Researcher: The target is a polymerase nucleotidyl transferase domain-containing protein from Methylobacteriaceae.

Target sequence: MRTISASETLVDRKILDAAGIFLKRLDGRYPVRAGILFGSRARASHNTDSDADLAVVLSGALGDRRSASRDMAGLAFDVLMETGVLVDPLPLWEDELERRVAFSNPALIDAIWRDGVRL

Starting minibinder: MPPEASDRLEVLLFMLIRFIEYFKKYNDSDDDDDDDDSRRRFRRKFRKLLRKLQERIQIYIFLFQ

Backbone model:
């Protein structure tokens, strides 16, 4: 069974706090199962830009990614203005995460399993 | 271009549009006493968005040249 790393002290607290705010506000509007930070810059602890590539894992039937992305972009803008952290959301349904070939870019799924940090 | 890449780019473009709308409201306020710290914080957030957008466009140009 694959495991995704739990949140670690290596992730900047500012990024963790912003992602948490985003996920909390999103939860009730979408069936959020988890947030997974991906991309190497989200884990950097030095003077990099404060941005977070965030896979937003949703339960239920595969939905309309474009509509979900648009809704999440609005929330991400609000979080950026409030916290200074750019949350860049990717809606991802559990089936796509579990069955990589269900997703249009399987290499991205592989990277999330390899390097992702579950929040 | 893979469909998820298009959606990810659209997220950044949507946020950019929201930034422009926010900037218009900010400039339409009834006085000009905005402090320098507010302007600096606004510019930093805008630059972050632009850098992220540029980075993603560069990746797509590289992959689909």
């Amino acid at each position: 069974m694959r495991t995704i790393s739990a949140s670690e002290t290596l992730v900047d607290r500012k990024i963790l706090d912003a992602a948490g705010i985003f996920l909390k506000r999103l939860d009730g509007r979408y069936p959020v199962r988890a947030g997974i930070l991906f991309g190497s810059r989200a884990r950097a602890s030095h003077n990099t830009d404060s941005d977070a590539d965030l896979a937003v894992v949703l339960s239920g039937a595969l939905g309309d990614r474009r509509s979900a992305s648009r809704d999440m972009a609005g929330l991400a803008f609000d979080v950026l203005m409030e916290t200074g952290v750019l949350v860049d959301p990717l809606p991802l349904w559990e089936d796509e995460l579990e069955r990589r070939v269900a997703f249009s870019n399987p290499a991205l799924i592989d990277a999330i399993w390899r390097d992702g940090v579950r929040l | 271009m893979p469909p998820e890449a298009s959606d990810r780019l659209e997220v950044l473009l949507f946020m950019l549009i929201r930034f422009i709308e926010y900037f218009k409201k900010y400039n339409d306020s009834d006085d000009d006493d905005d402090d320098d710290d507010s302007r600096r914080r606004f510019r930093r957030k805008f630059r972050k968005l632009l850098r992220k957008l540029q980075e993603r466009i560069q990746i797509y140009i590289f992959l689909f040249q």

Modeller: All structures and binding effects here are predictions from modelled interfaces, not measurements.

Researcher: What happens with the binder mutations E10D, F19P, K52F and E55L? On helix 1, E10 pairs with target R66 and R70, and F19 rests against target F77 and M81. On helix 2, K52 pairs with target D51 and D53, and E55 with target R41.

Modeller: They bring a large predicted loss, with no reliable placement for the binder. Proline probably disrupts helix 1, while F52 and L55 cannot form salt bridges, but these effects can't be separated. The starting design stays as the template, the best so far.

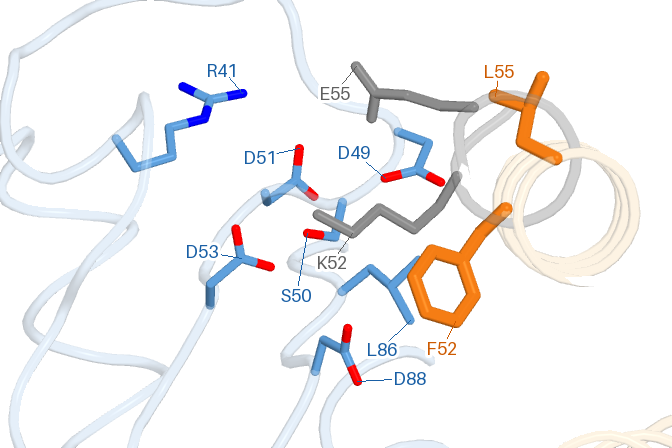
K52F and E55L near target R41, D51 and D53, with old side chains gray, new ones orange and target residues blue. These views use one predicted model apiece and draw its polar contacts as dashes; only those that persist from model to model count as bonds in the text.

Researcher: And R8E with F19Y? R8 forms salt bridges to target D53 and D88 and lies against F38 and L90, while F19 touches target F77 and M81.

Modeller: The pair is computed to be highly unfavorable, and its docking is uncertain. Glutamate facing those aspartates would plausibly turn attraction into repulsion, though the tyrosine may contribute too.

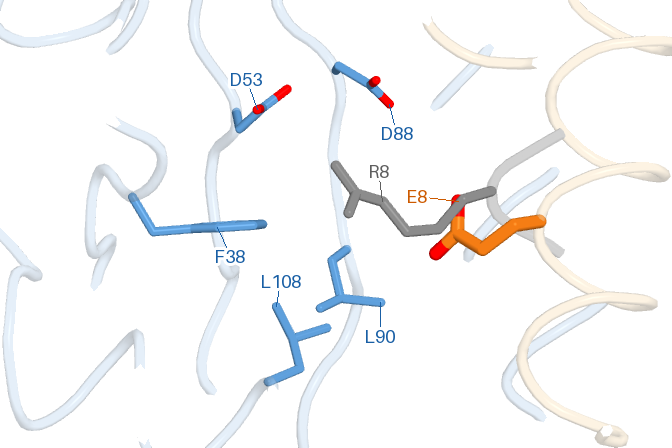
R8E near target D53 and D88, with the variant overlaid on the earlier pose.

Researcher: How about E4W and R51K? E4 touches target F103 and hydrogen-bonds to S104 and N105. R51 pairs with target D49.

Modeller: Predicted binding is essentially unchanged, so the template stays. W4 lies against target S104 and N105, with a backbone hydrogen bond to S104, while K51 has no lasting partner. Neither original side chain seems essential, unless the effects cancel.

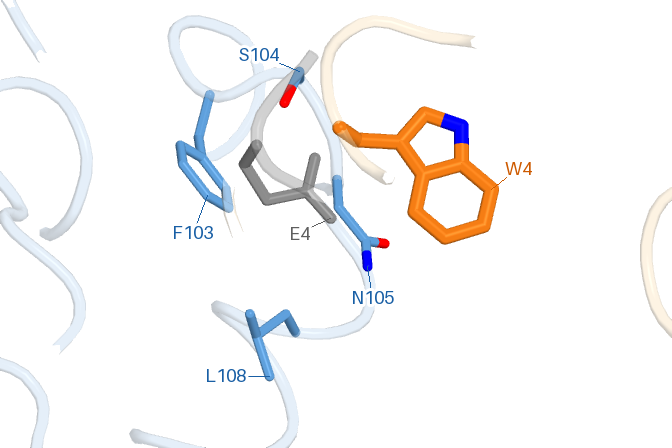
E4W beside target F103, S104 and N105.

Researcher: What about D7E and L49N, where D7 touches target R66 and L49 touches target L86?

Modeller: This variant outperforms in silico and becomes the template. The binder shifts, with E7 forming a salt bridge to target R65. N49 sits against target L80 and M81 and hydrogen-bonds to the L80 backbone. Glutamate's longer reach and asparagine's amide may both help, but neither is tested alone.

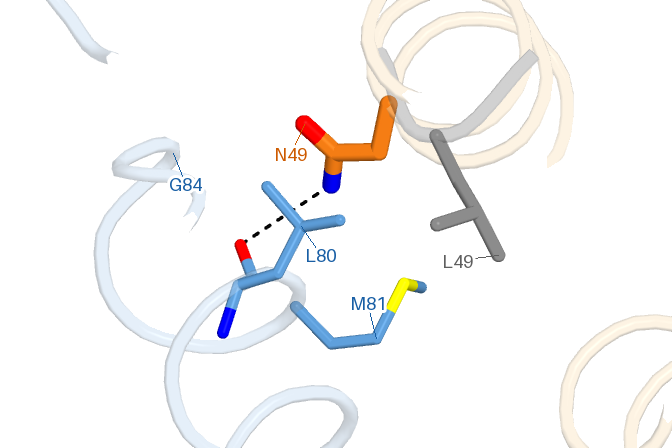
L49N near target L80, M81 and G84, with the old binder overlaid on the new pose.

Researcher: Suppose we add E4N, F14T, M15Y and N49K. E4 meets the target's F103 loop, F14 covers target S69, R70 and A73, M15 nestles against target A73, A76 and L86, and N49 bonds to the target's L80 backbone.

Modeller: That is predicted to impair binding severely, and no convincing complex emerges. Tyrosine may crowd the methionine's site, and threonine offers less surface than phenylalanine, but any of the four could be responsible.

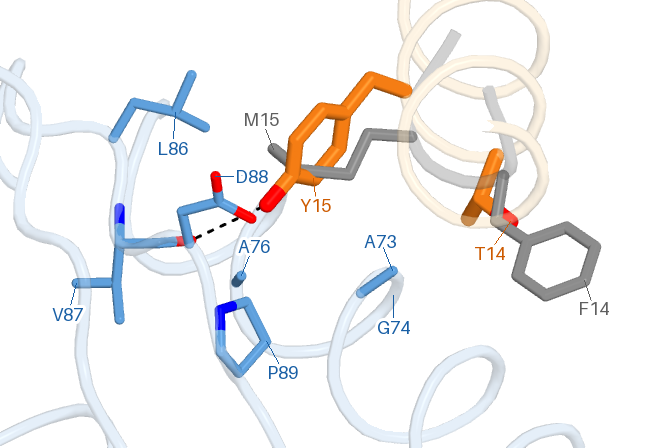
M15Y and F14T near target A73, A76 and L86.

Researcher: Then M15Q alone, at that same patch of target A73, A76 and L86?

Modeller: It underperforms by a wide margin in silico. Q15 still touches target A73 and A76 but loses L86. Glutamine is about methionine's size, so the likely problem is a polar amide in a hydrophobic site.

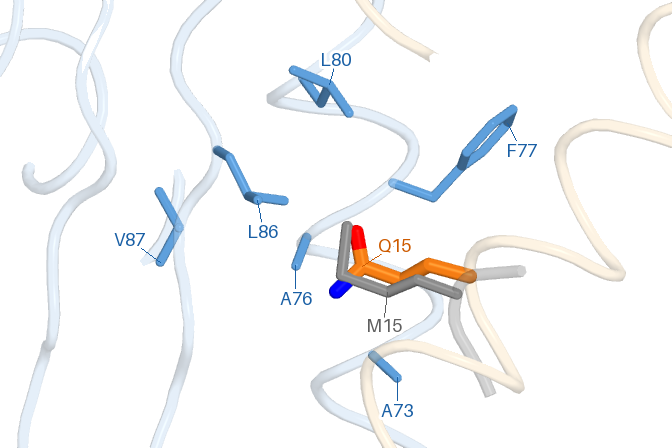
M15Q among target A73, A76, F77 and L86.

Researcher: Consider E4D, Y22F, K52D and R56E. E4 bonds to target N105, Y22 touches target F77, and K52 now bonds to target S50 and the G84 backbone. R56 pairs with target D51, D53 and D88.

Modeller: The predicted loss is large, and the binder's position is unresolved. Replacing two positive charges with negative ones beside an acidic patch is the likeliest cause. That says little about E4D or Y22F individually.

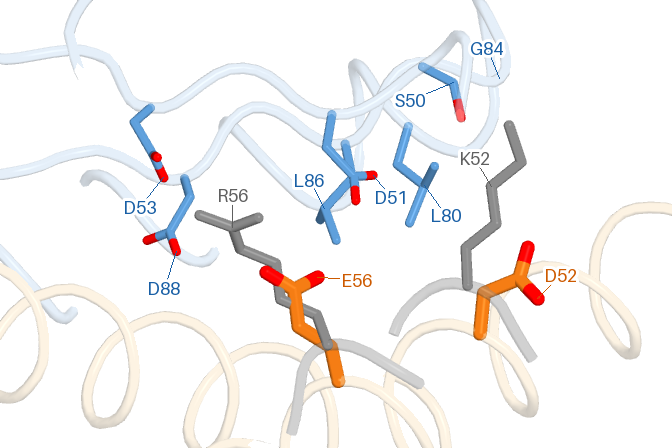
R56E and K52D near target D51, D53 and D88, with the variant overlaid on the earlier pose.

Researcher: What do E10L, V11E, F19I and N49H do? E10 pairs with target R66, and V11 fits against target S69, A73 and P89. F19 covers target F77, L80 and M81, and N49 bonds to that L80's backbone.

Modeller: Together they are computed to be unfavorable. E11 gains a salt bridge to target R70 but leaves P89, and L10 has no stable contact. I19 no longer reaches target L80, and H49 lacks the backbone bond. The new charge pair apparently can't offset what is lost.

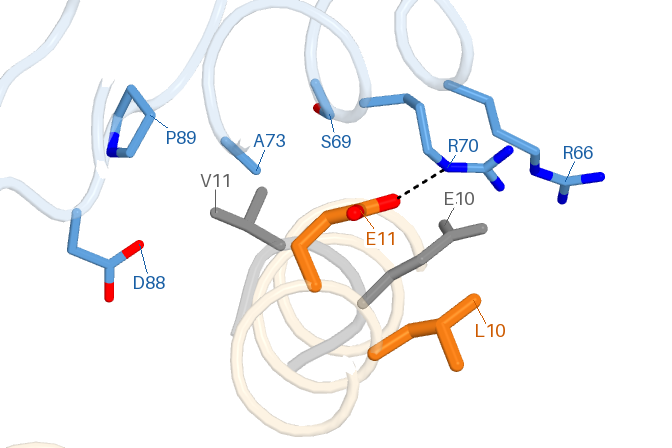
V11E and E10L near target R66, R70, A73 and P89.

Researcher: And E4D by itself? E4 touches target F103, N105 and L108, with a hydrogen bond to N105.

Modeller: That gives a predicted gain, and the template takes on D4. It keeps the F103 and N105 contacts, including the hydrogen bond, but not L108. Binder E7 gains a bond to target S104, and F14 reaches target R66. The shorter side chain may seat the helix better, although tryptophan's earlier tolerance argues against a simple size rule.

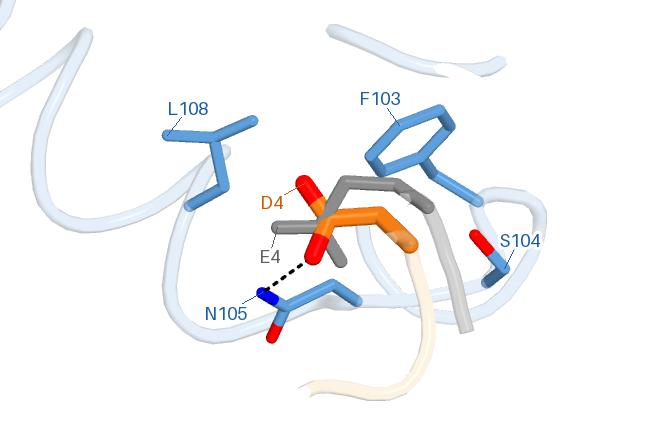
E4D beside target F103, S104, N105 and L108.

Researcher: How do E10Y, K45S, F46M and L53R fare? E10 pairs with target R66, and K45 bonds to the target's M81 backbone. F46 only grazes target M81, as L53 does target L86.

Modeller: They are predicted to impair binding greatly, despite new contacts. M46 meets target F77, L80 and M81, and R53 pairs with target D51 and D88. However, Y10 touches R66 without a salt bridge, S45 disengages, and binder N49 loses its backbone bond. The contacts don't reveal which change dominates.

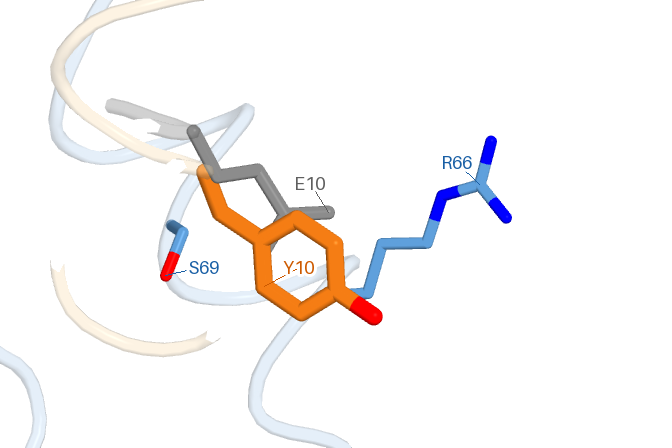
E10Y near target R66 and S69.

Researcher: What if E10Q alone removes the charge facing target R66?

Modeller: The prediction is about level, and the template keeps E10. Q10 rests against target R66 and S69 without the salt bridge. That bridge therefore looks dispensable, and its loss is a weak explanation for the earlier setbacks.

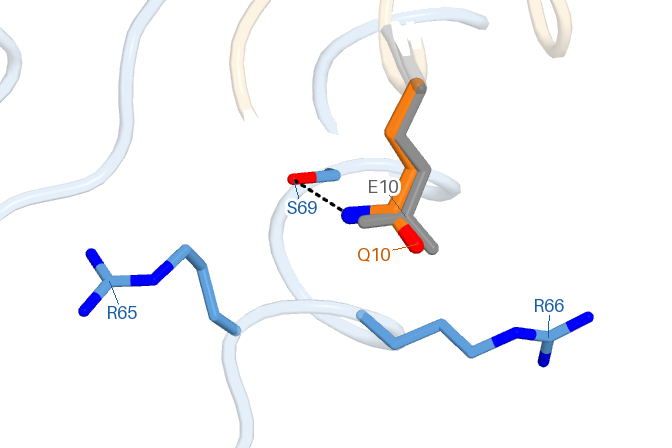
E10Q near target R65, R66 and S69.

Researcher: How does M15Q behave on this template, where M15 touches target F77 as well as A73, A76 and L86?

Modeller: Again there is a large predicted loss. Q15 keeps the alanines but lets go of F77 and L86, reinforcing the inference that this site needs a nonpolar side chain.

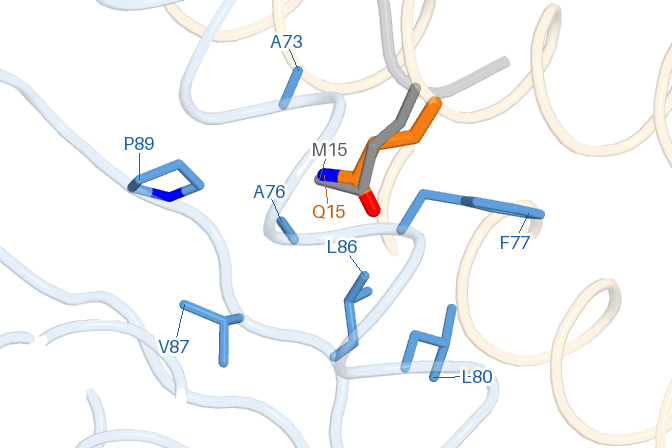
M15Q near target A73, A76, F77 and L86.

Researcher: Take R8Y, E10P, F19L and Y22N. R8 pairs with target D53 and D88, and E10 with target R66. F19 and Y22 both lean on target F77.

Modeller: The combination is computed to be strongly unfavorable, with no trustworthy binding arrangement. A proline within helix 1 and the loss of arginine's charge are both plausible causes. F19L and Y22N can't be judged in that company.

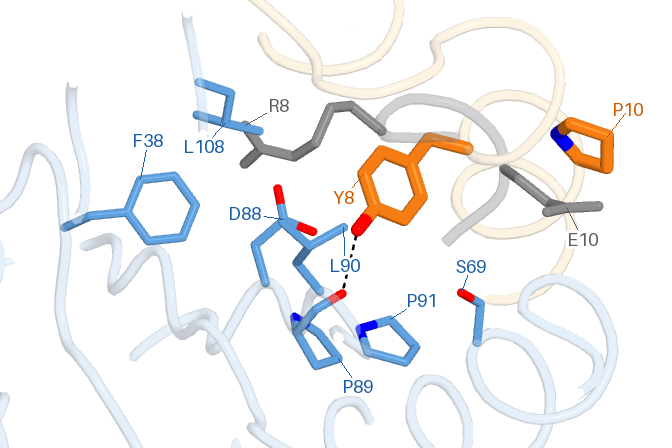
R8Y and E10P near target F38, S69, D88 and L90.

Researcher: And M15Q with F19L? M15 spans target A73, A76, F77 and L86, and F19 covers target F77, L80 and M81.

Modeller: This variant substantially underperforms in silico. Q15 touches only target A76 and F77, and L19 keeps F77 and M81 but not L80. Since M15Q alone causes a large predicted loss, the leucine need not be at fault.

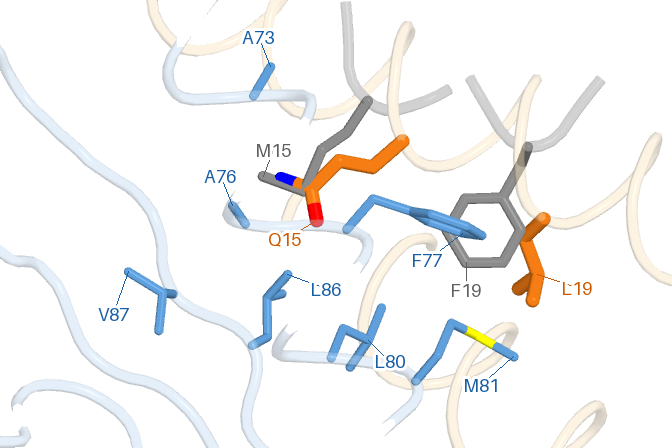
M15Q and F19L near target A76, F77, L80 and M81.

Researcher: What about L12V, R18Y, F19L and K52L? L12 just brushes target D88. R18 touches target G74 and F77 and pairs with D78. F19 covers target F77, L80 and M81, and K52 bonds to the target's G84 backbone.

Modeller: They are predicted to improve binding, and all four enter the template. V12 remains peripheral, Y18 lies on target G74 and F77 without the salt bridge, and L19 holds F77 and M81. L52 settles against target S50 and L86, while binder K48 takes up the G84 bond. Better nonpolar packing may explain the gain, though no single mutation can be credited.

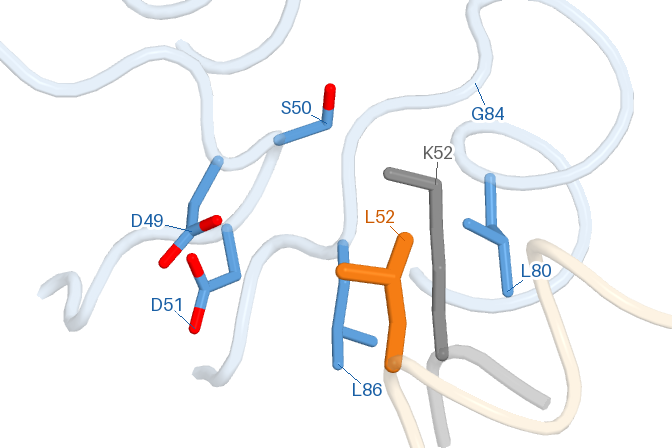
K52L near target S50, G84 and L86.

Researcher: What follows from P3A, D4E, R8Y and R56M? P3 touches target S104 and N105, and D4 bonds to that N105. R8 and R56 both pair with target D53 and D88, and R56 with D51 too.

Modeller: A steep predicted loss, without a dependable model of the complex. Removing both arginines probably leaves the target's aspartates without compensating charge, and D4E also reverses an earlier predicted gain.

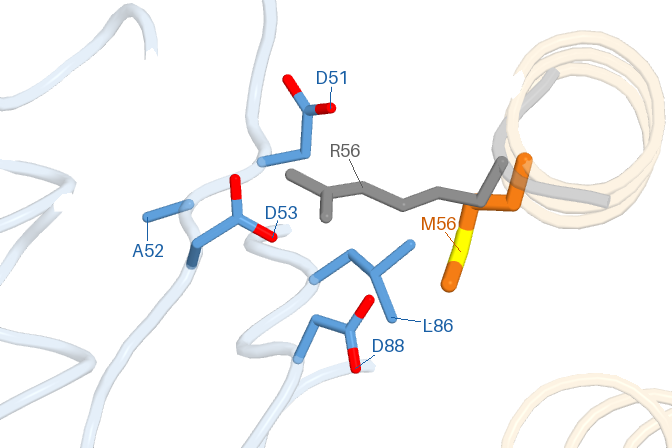
R56M near target D51, D53 and D88, with the variant overlaid on the earlier pose.

Researcher: And D4Q, M15V, Y18I and N49I? D4 bonds to target N105, M15 fills the patch around target A76, Y18 lies on target G74 and F77, and N49 touches target L80.

Modeller: These are computed to be very unfavorable, and the binding mode is unclear. Valine may be too short to replace methionine, and valine and isoleucine favor helices less, but the cause isn't isolated.

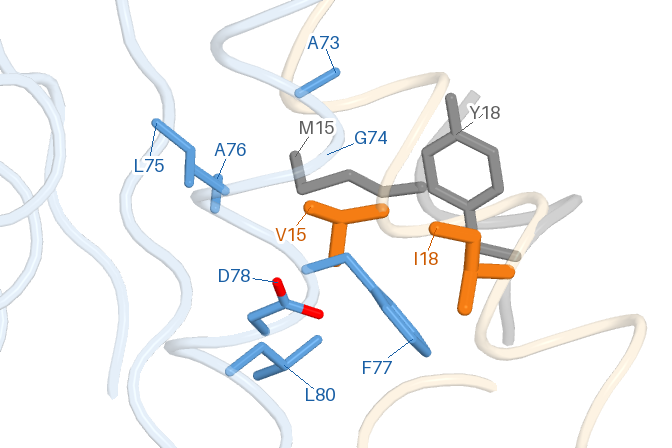
M15V and Y18I near target A73, G74, A76 and F77, with the variant overlaid on the earlier pose.

Researcher: Which design is best overall?

Modeller: The template carrying E4D, D7E, L12V, R18Y, F19L, L49N and K52L. It shows a large predicted gain over the start, with a confidently modelled interface.

Final sequence: MPPDASERLEVVLFMLIYLIEYFKKYNDSDDDDDDDDSRRRFRRKFRKNLRLLQERIQIYIFLFQ

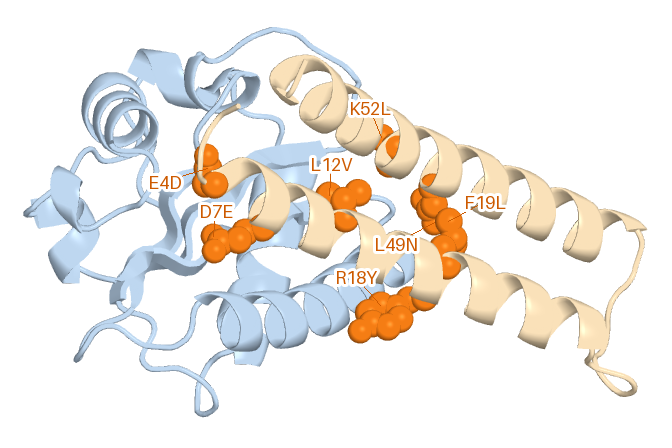
The whole final complex, with the target pale blue, the binder pale orange and side chains that differ from the start as orange spheres.

Researcher: So what does this target want from a binder?

Modeller: The predictions favor a hydrophobic center with charged partners around it. Binder M15, against target A73, A76, F77 and L86, has the clearest support. V11, F14, Y18, L19, Y22 and L52 extend that surface with aliphatic and aromatic side chains.

They also favor arginines at binder positions 8 and 56, facing the target's acidic patch around D53 and D88, though that evidence comes from combined mutations. Aspartate at 4 suits the target's F103 loop. Glutamate at 7, facing target R65, and asparagine at 49, beside target L80, are favored as a pair, while position 10 accepts glutamate or glutamine.

The predictions argue against a polar residue at 15 and, less directly, against prolines within helix 1 or negative charges facing the target's aspartates.